# Mutating a minibinder against a flavin reductase family protein

The target was a flavin reductase family protein from Intrasporangiaceae, possibly a single domain of it.

Target sequence: MDHKDPQTLRRLLSRWTTGVAVITTAGRDGVPLGKAVNSFHSVSLDPPLVGWCVDVRSTRYDEWVEAPGYVVHVVSEGQSDLVKRFARSGGDKFDGLNWEPGPFGMPLISEASVRLECQMWKQVEAGDHTYLIAEVIEVEDGPVSALLFHAGQPRTLGELVELHTASQAVTTLPRPSVAPTTPLLKAL

Starting minibinder: MREAERRALWALILRGKAALRNYLRDVERDPSLSEEERRRAIRRAERALAFLKRRERILREIERQ

Here is the predicted structure of the unmutated complex.
């Protein structure tokens, strides 16, 4: 196994289950920008910090790093089409989308499980990505169910795991399908 | 409010005003919007601009100290 092969490392890292986030901001001249990512994570509660990583080769990379803030949309289970829309390269990702500007002019998309309006805190260049840390300044909650991302595929929550009962063995549960598909991770 | 926090909020306000002006120009020119949709979008953007102008006023008062 060669961990220096980027595809090998990406495949192994994809076993770490994440949510999916759509990140939006106002670009130059106020033009709306958006990206689907699986690198969103919490950083701190006090101050309230979150982060995600933008690929330095991304088409609007310079506008993302110049932005004074961004909005995080934790994608809900019912919004898988939103991920497809924002994972694409090119096109007008906002055309036909139900969105509105927030109080700081950044695009807000409805129906997200969690929505966080953020102001930029610190940026760290980290190999082929720049780590964008931001402070949460406004929050809104929505549907509690979130879309998952595992092994390059979007998934829904499964059943709760019973950890203390031996009367029904875990082996009675169906095993997940592992059929190969074009990984959504390449777009994130 | 710390100096770095104040500067970050200034940047958000200034970019927000530019973004809202851009949105208003686009809404005024978009033939796919109904009149009701256009009016609603304009009102929302104008409320956001008023909010930013109030925040801007507060920041200027803090800096006067």
């Amino acid at each position: 196994m060669d961990h220096k092969d980027p595809q090998t490392l990406r495949r192994l890292l994809s076993r770490w289950t994440t949510g999916v986030a759509v990140i939006t901001t106002a670009g130059r001249d106020g033009v709306p920008l958006g990206k689907a990512v699986n690198s969103f994570h919490s950083v701190s509660l006090d101050p309230p910090l979150v982060g995600w990583c933008v690929d330095v080769r991304s088409t609007r990379y310079d506008e993302w790093v110049e932005a004074p803030g961004y909005v995080v949309h934790v994608v809900s289970e019912g919004q898988s089409d939103l991920v497809k829309r924002f994972a694409r390269s090119g096109g007008d990702k906002f055309d036909g989308l139900n969105w509105e500007p927030g109080p700081f002019g950044m695009p807000l998309i409805s129906e997200a499980s969690v929505r966080l309006e953020c102001q930029m805190w610190k940026q760290v260049e980290a190999g082929d990505h720049t780590y964008l840390i931001a402070e949460v300044i406004e929050v809104e909650d929505g549907p509690v169910s979130a879309l998952l991302f595992h092994a390059g595929q979007p998934r829904t929550l499964g059943e709760l795991v019973e950890l203390h009962t031996a009367s029904q063995a875990v082996t009675t549960l169906p095993r997940p399908s592992v059929a190969p598909t074009t990984p959504l991770l390449k777009a994130l | 409010m710390r100096e770095a926090e104040r500067r970050a909020l200034w940047a958000l306000i200034l970019r927000g005003k530019a973004a809202l002006r851009n949105y208003l120009r686009d809404v005024e020119r978009d033939p796919s919007l109904s009149e009701e949709e256009r009016r609603r979008a304009i009102r929302r953007a104008e409320r956001a601009l008023a909010f930013l102008k109030r925040r801007e006023r507060i920041l200027r008062e803090i800096e006067r100290q």

All structures and effects were computed, not measured, with each outcome drawn from a comparison of predicted interfaces.

## L20F

Leu20, in the binder's first helix, packed against the target's Pro101 and Gly105. The L20F form was predicted to perform far worse than the starting design, which remained the reference, the best design so far. The mutant could not be placed on the target with confidence. Proline and glycine offer a compact surface close to the backbone, which may have left no room for a rigid aromatic ring.

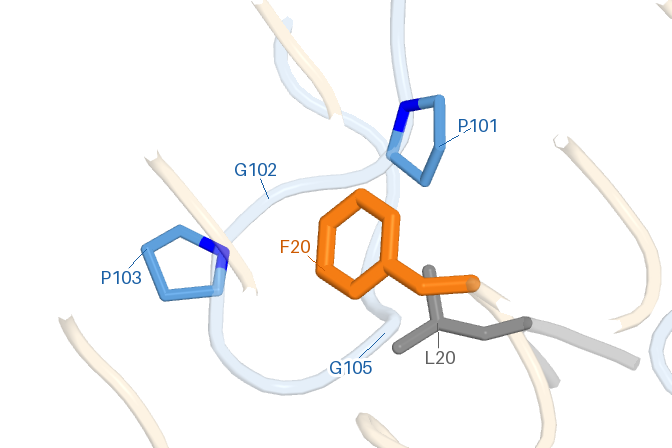
L20F superimposed on the reference pose near target Pro101 and Gly105, with the old side chain in gray, the new one in orange and target residues in blue. Only one of the repeated predictions is pictured each time, with dashes for its possible hydrogen bonds; only those that persist from model to model count as bonds in the text.

## L9R

Leu9, earlier in the same helix, only grazed the target's Phe104 and Gln119. In the model, L9R seemed to hurt binding, and it was dropped. No reliable pose emerged. A long, charged side chain may have been unwelcome beside Phe104, although the leucine's faint contacts did little to explain the loss.

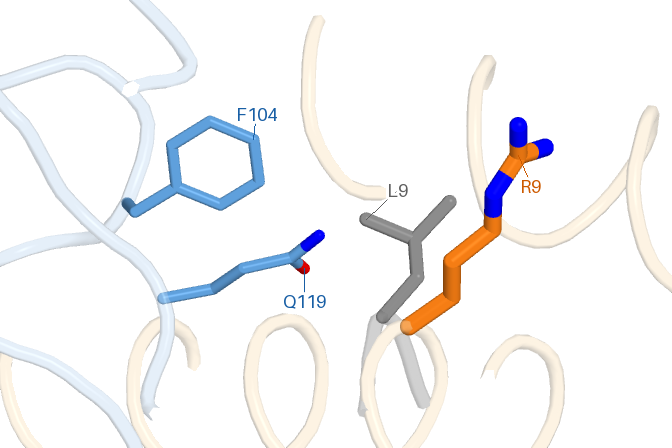
L9R superimposed on the reference pose, beside target Phe104 and Gln119.

## L12F and A19R

Both mutations lay in the first helix, where Leu12 rested on the target's Pro68, Phe104 and Gln119, and Ala19 on its Gly30 and Gly105. According to the model, the pair probably impaired recognition severely, and neither was kept. The binder's position became uncertain. Both replacements added bulk where the helix lay close to the target, so crowding was plausible, but neither could be blamed individually.

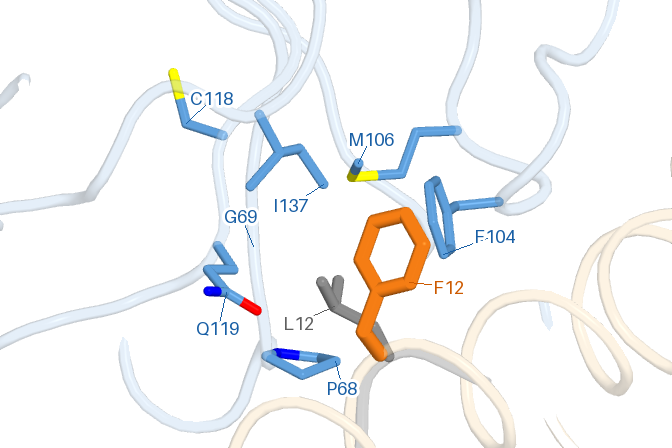
L12F superimposed on the reference pose, among target residues including Pro68, Phe104 and Gln119.

## R44G and F51L

In the binder's second helix, Arg44 lay against the target's Glu100 and formed a salt bridge with it, while Phe51 packed on the target's Pro103 and Phe104. With R44G and F51L, predicted binding stayed about level, and the reference was unchanged. Neither new residue made a lasting contact, and the binder adopted a different pose. The new arrangement may have compensated for the losses, so the result did not show that the old side chains were dispensable in the original one.

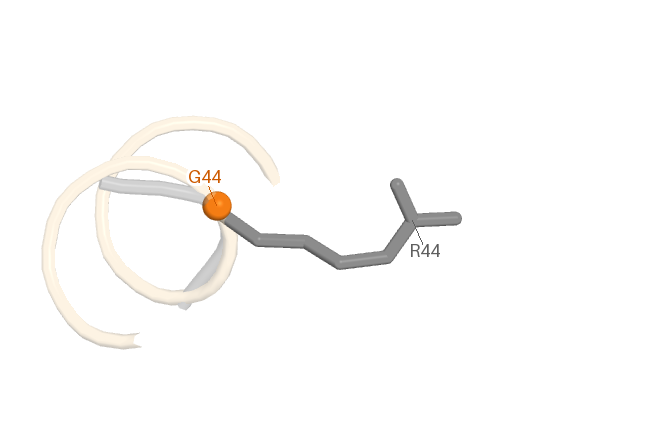
R44G with the reference binder superimposed on the mutant's pose, where no target residue is near enough to be drawn.

## A11Q

Ala11, in the first helix, brushed the target's Pro68. For A11Q, the model expected binding to hold, and the alanine was retained. Glutamine packed more fully against Pro68, apparently to no benefit. The position seemed to have room for a longer, flexible side chain without needing one.

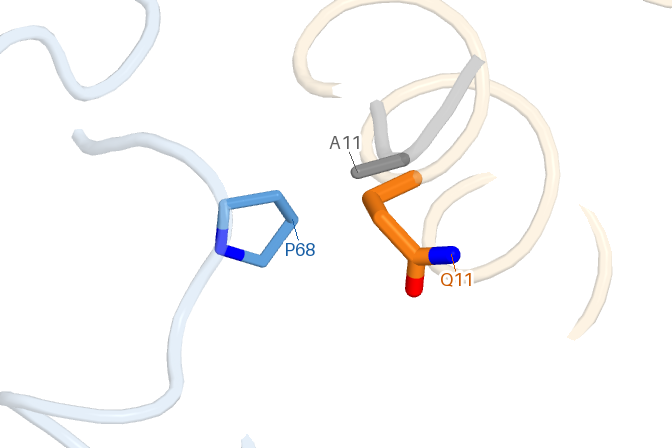
A11Q beside target Pro68.

## L9I and L52W

Leu9 lightly touched the target's Phe104 and Gln119, while Leu52, in the second helix, packed on the target's Pro103 and Phe104. Relative to the reference, L9I with L52W made a far poorer predicted binder, and both were discarded. The model found no convincing pose. Tryptophan might have crowded the target loop, and isoleucine, branched next to the backbone, might have suited the helix less well. Their effects could not be separated.

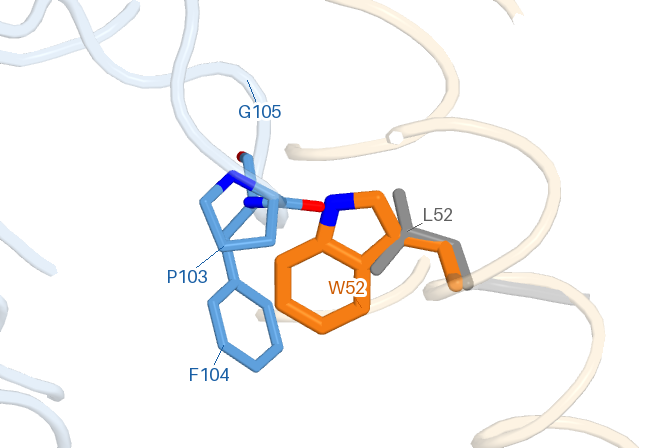
L52W superimposed on the reference pose, near target Pro103, Phe104 and Gly105.

## Y23F and A48N

Tyr23, in the first helix, lay on the target's Trp99 and Pro101, and Ala48, in the second, on its Pro103. The form carrying Y23F and A48N was predicted to perform better and became the reference. Phe23 kept the tyrosine's packing partners, suggesting that the ring was enough for those contacts. Asn48 still lay on Pro103 and added hydrogen bonding to the backbone of the target's Pro101. An amide can satisfy an exposed backbone carbonyl as a methyl group cannot, but this mutant alone could not apportion the credit.

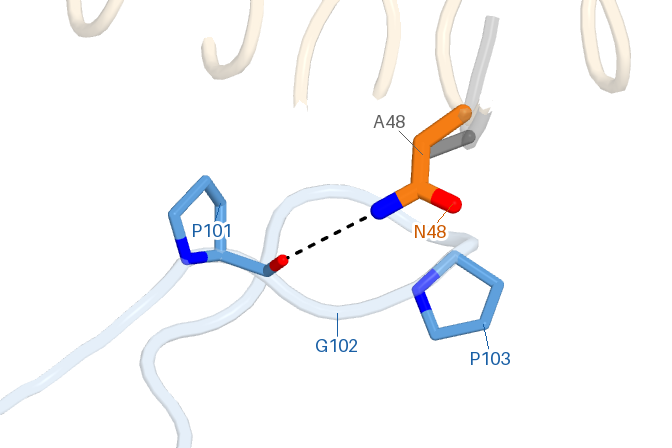
A48N beside target Pro101, Gly102 and Pro103.

## A41L

Ala41, in the second helix, had no consistent contact with the target. A41L appeared to help binding in the model and was carried forward. The leucine just reached the target's Glu100, and the binder's neighboring Arg40 gained a salt bridge to that glutamate. The benefit may thus have been partly indirect, with the larger side chain settling this part of the helix where the charges could pair.

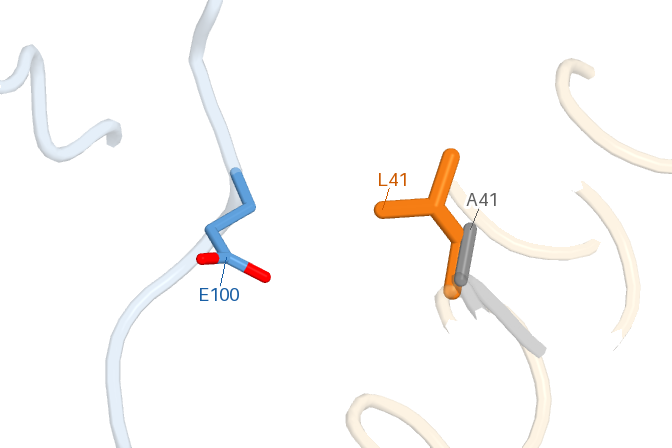
A41L near target Glu100.

## R15K

Arg15, in the first helix, hydrogen-bonded to the backbone of the target's Ala26 and packed on its Ala26, Gly27 and Pro68. The model indicated that R15K probably weakened recognition greatly, so the arginine stayed. Lysine bonded to the Gly27 backbone instead and kept the Pro68 contact, but lost the packing on Ala26 and Gly27. Since the positive charge was preserved, the likely difference was arginine's reach and flat guanidinium group, which can lie against a strand while donating hydrogen bonds.

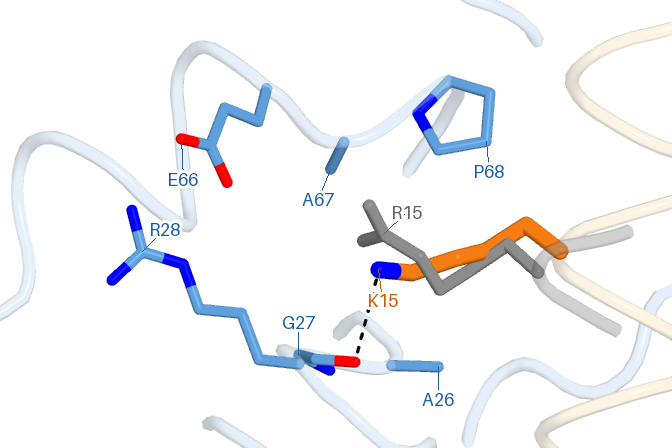
R15K near target Ala26, Gly27 and Pro68.

## L20E

In the current reference, the binder's Leu20 rested on the target's Pro101. Given L20E, predicted binding dropped steeply, and the mutation was rejected. No dependable pose was obtained. Pressing a carboxylate against a proline ring would probably strip it of water without supplying a partner. Together with L20F, this suggested that the site needed both nonpolar character and a shape like leucine's.

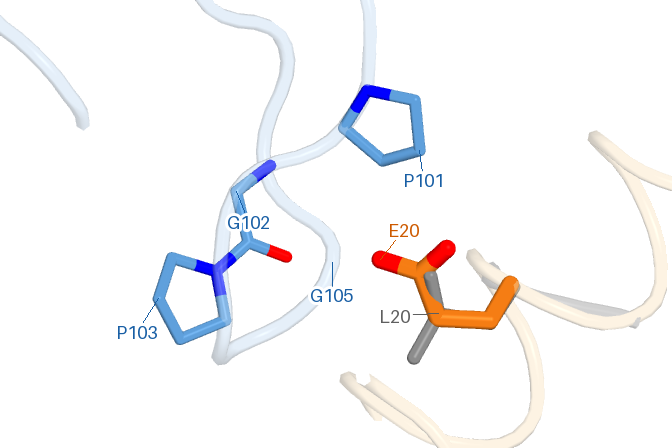
L20E superimposed on the reference pose, near target Pro101 and Gly105.

## N48A

The binder's Asn48 now hydrogen-bonded to the backbone of the target's Pro101 and Gly102 and packed on its Pro103. N48A restored the starting residue while leaving Phe23 and Leu41 in place. The model expected binding to fall sharply, and Asn48 was retained. Alanine preserved the Pro103 contact but lost the hydrogen bonds. This reversal isolated the asparagine's contribution and pointed to its backbone bonding as a likely source of the earlier gain, leaving the value of Y23F unresolved.

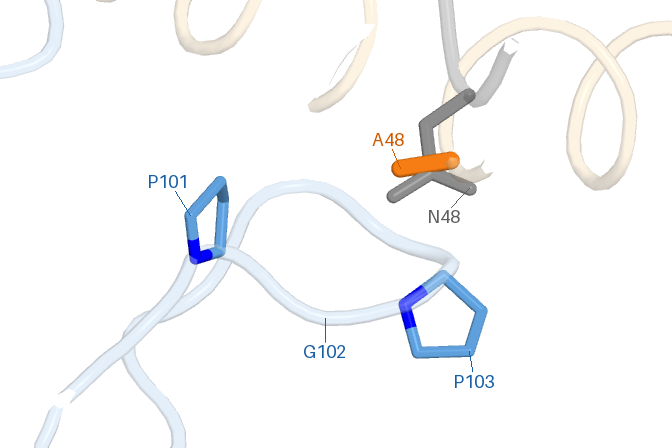
N48A beside target Pro101, Gly102 and Pro103.

## L9S and L12I

In the first helix, Leu9 skimmed the target's Phe104 and Gln119, and Leu12 packed on both as well as on Pro68. Compared with the reference, L9S with L12I gave a much poorer predicted binder, and the leucines stayed. The pose changed: Ser9 had no stable contact, and Ile12 lay on the target's Met120 instead. Shrinking one side chain and moving the branch of the other may have spoiled the fit around Phe104, though either change could have been responsible.

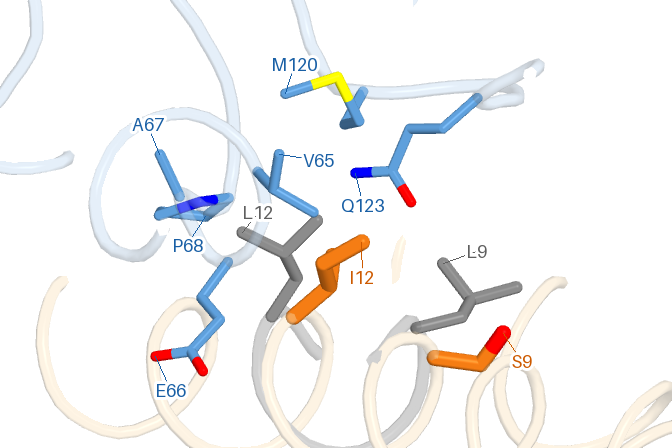
L12I and L9S with the reference binder superimposed on the mutant's pose, near target residues including Pro68 and Met120.

## L9Q and L52W

The binder's Leu9 was at the fringe of the target's Phe104 and Gln119, and its Leu52 now packed on Phe104. The form with L9Q and L52W was predicted to perform worse than the reference and was set aside. In an altered pose, Gln9 grazed the target's Trp121 and Lys122, while Trp52 packed against and hydrogen-bonded to its Gln119. These contacts apparently did not repay the loss of the original fit. Both mutants containing Trp52 had also changed position 9, so the tryptophan's own effect remained unknown.

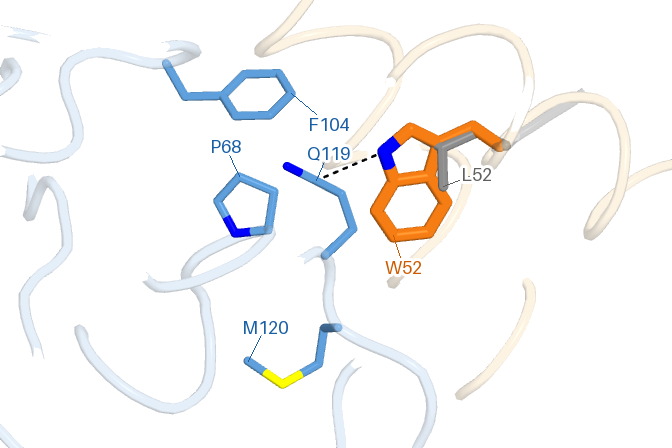
L52W with the reference binder superimposed on the mutant's pose, near target Phe104 and Gln119.

## A11F and N48Q

The binder's Ala11 now packed on the target's Pro68, while Asn48 bonded to the target backbone at Pro101 and Gly102 and lay on Pro103. In the model, A11F with N48Q seemed to damage binding badly, and neither was adopted. The complex had no well-defined pose. Glutamine's extra methylene may have carried the amide past its backbone partners, or phenylalanine may have been too rigid for a position that had accepted glutamine.

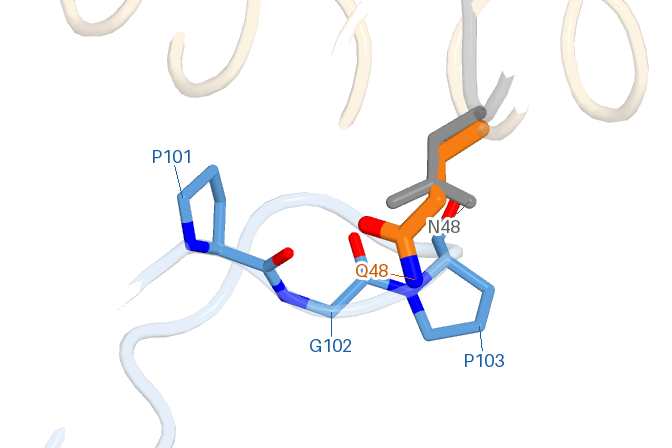
N48Q superimposed on the reference pose, beside target Pro101, Gly102 and Pro103.

## A18G

Ala18, in the first helix, made only glancing contact with the target's Asp29 and Gly30. By the model's account, A18G probably left recognition intact, and the reference stood. Glycine still grazed Gly30, while the binder's Arg44 lost its packing on the target's Glu100. The methyl group at this edge of the interface appeared to contribute little.

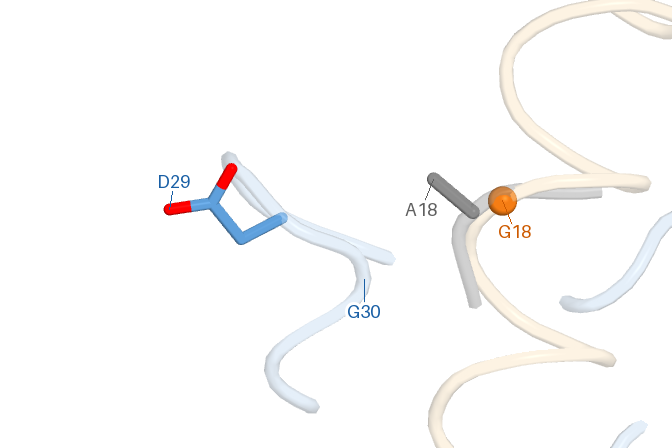
A18G near target Asp29 and Gly30.

## D26L

The binder's Asp26, in the first helix, made no persistent contact with the target. With D26L, predicted binding rose, and the mutant became the reference. The leucine lightly touched the target's Trp99. A nonpolar group may have suited the indole's surroundings better, or removing a negative charge may have eased the approach to the target's Glu100. So faint a contact could not settle the reason.

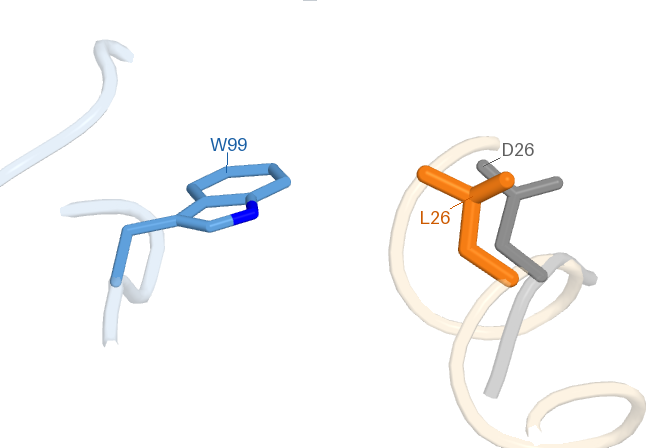
D26L near target Trp99.

## The resulting design

The best design carried Y23F, D26L, A41L and A48N. It was predicted to bind far better than the starting minibinder, and its interface was modelled with confidence.

Final sequence: MREAERRALWALILRGKAALRNFLRLVERDPSLSEEERRRLIRRAERNLAFLKRRERILREIERQ

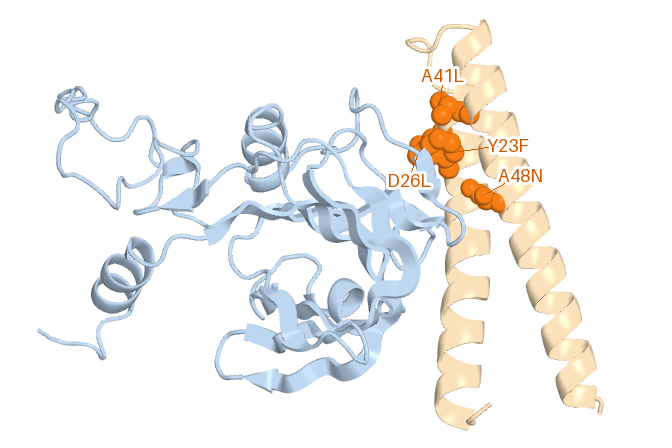
The final complex, with the target in pale blue, the binder in pale orange and the side chains that differ from the start as orange spheres.

## What the target asked of a binder

The predictions favored a binder that combined close nonpolar packing with hydrogen bonds to the target's backbone. Single mutations gave the clearest evidence for three binder positions. Position 15 called for arginine, bonding to the target backbone at Ala26 and Gly27. Position 48 called for asparagine, doing the same at Pro101 and Gly102. Position 20 called for leucine against the target's Pro101 and Gly105.

Less directly tested support came from the binder's Leu12, Phe51 and Leu52 around the target's Phe104, the small Ala19 over target Gly30 and Gly105, and an aromatic ring at position 23 on target Trp99 and Pro101. The binder's Asn22 also bonded to the target's Gly30 backbone. At the margins, the predictions favored leucine at binder positions 26 and 41, the latter accompanied by Arg40 joining Arg44 in salt bridges to the target's Glu100. Glutamine at position 11 and glycine at 18 were tolerated without gain.

The predictions disfavored lysine at binder position 15, alanine at 48, phenylalanine or glutamate at 20, and arginine at 9. Every mutant that replaced Leu9, Leu12, Ala19 or Leu52 fared worse, although all but L9R were paired changes. On this surface, rich in proline and glycine, the shape and reach of a side chain appeared to matter as much as its chemical class.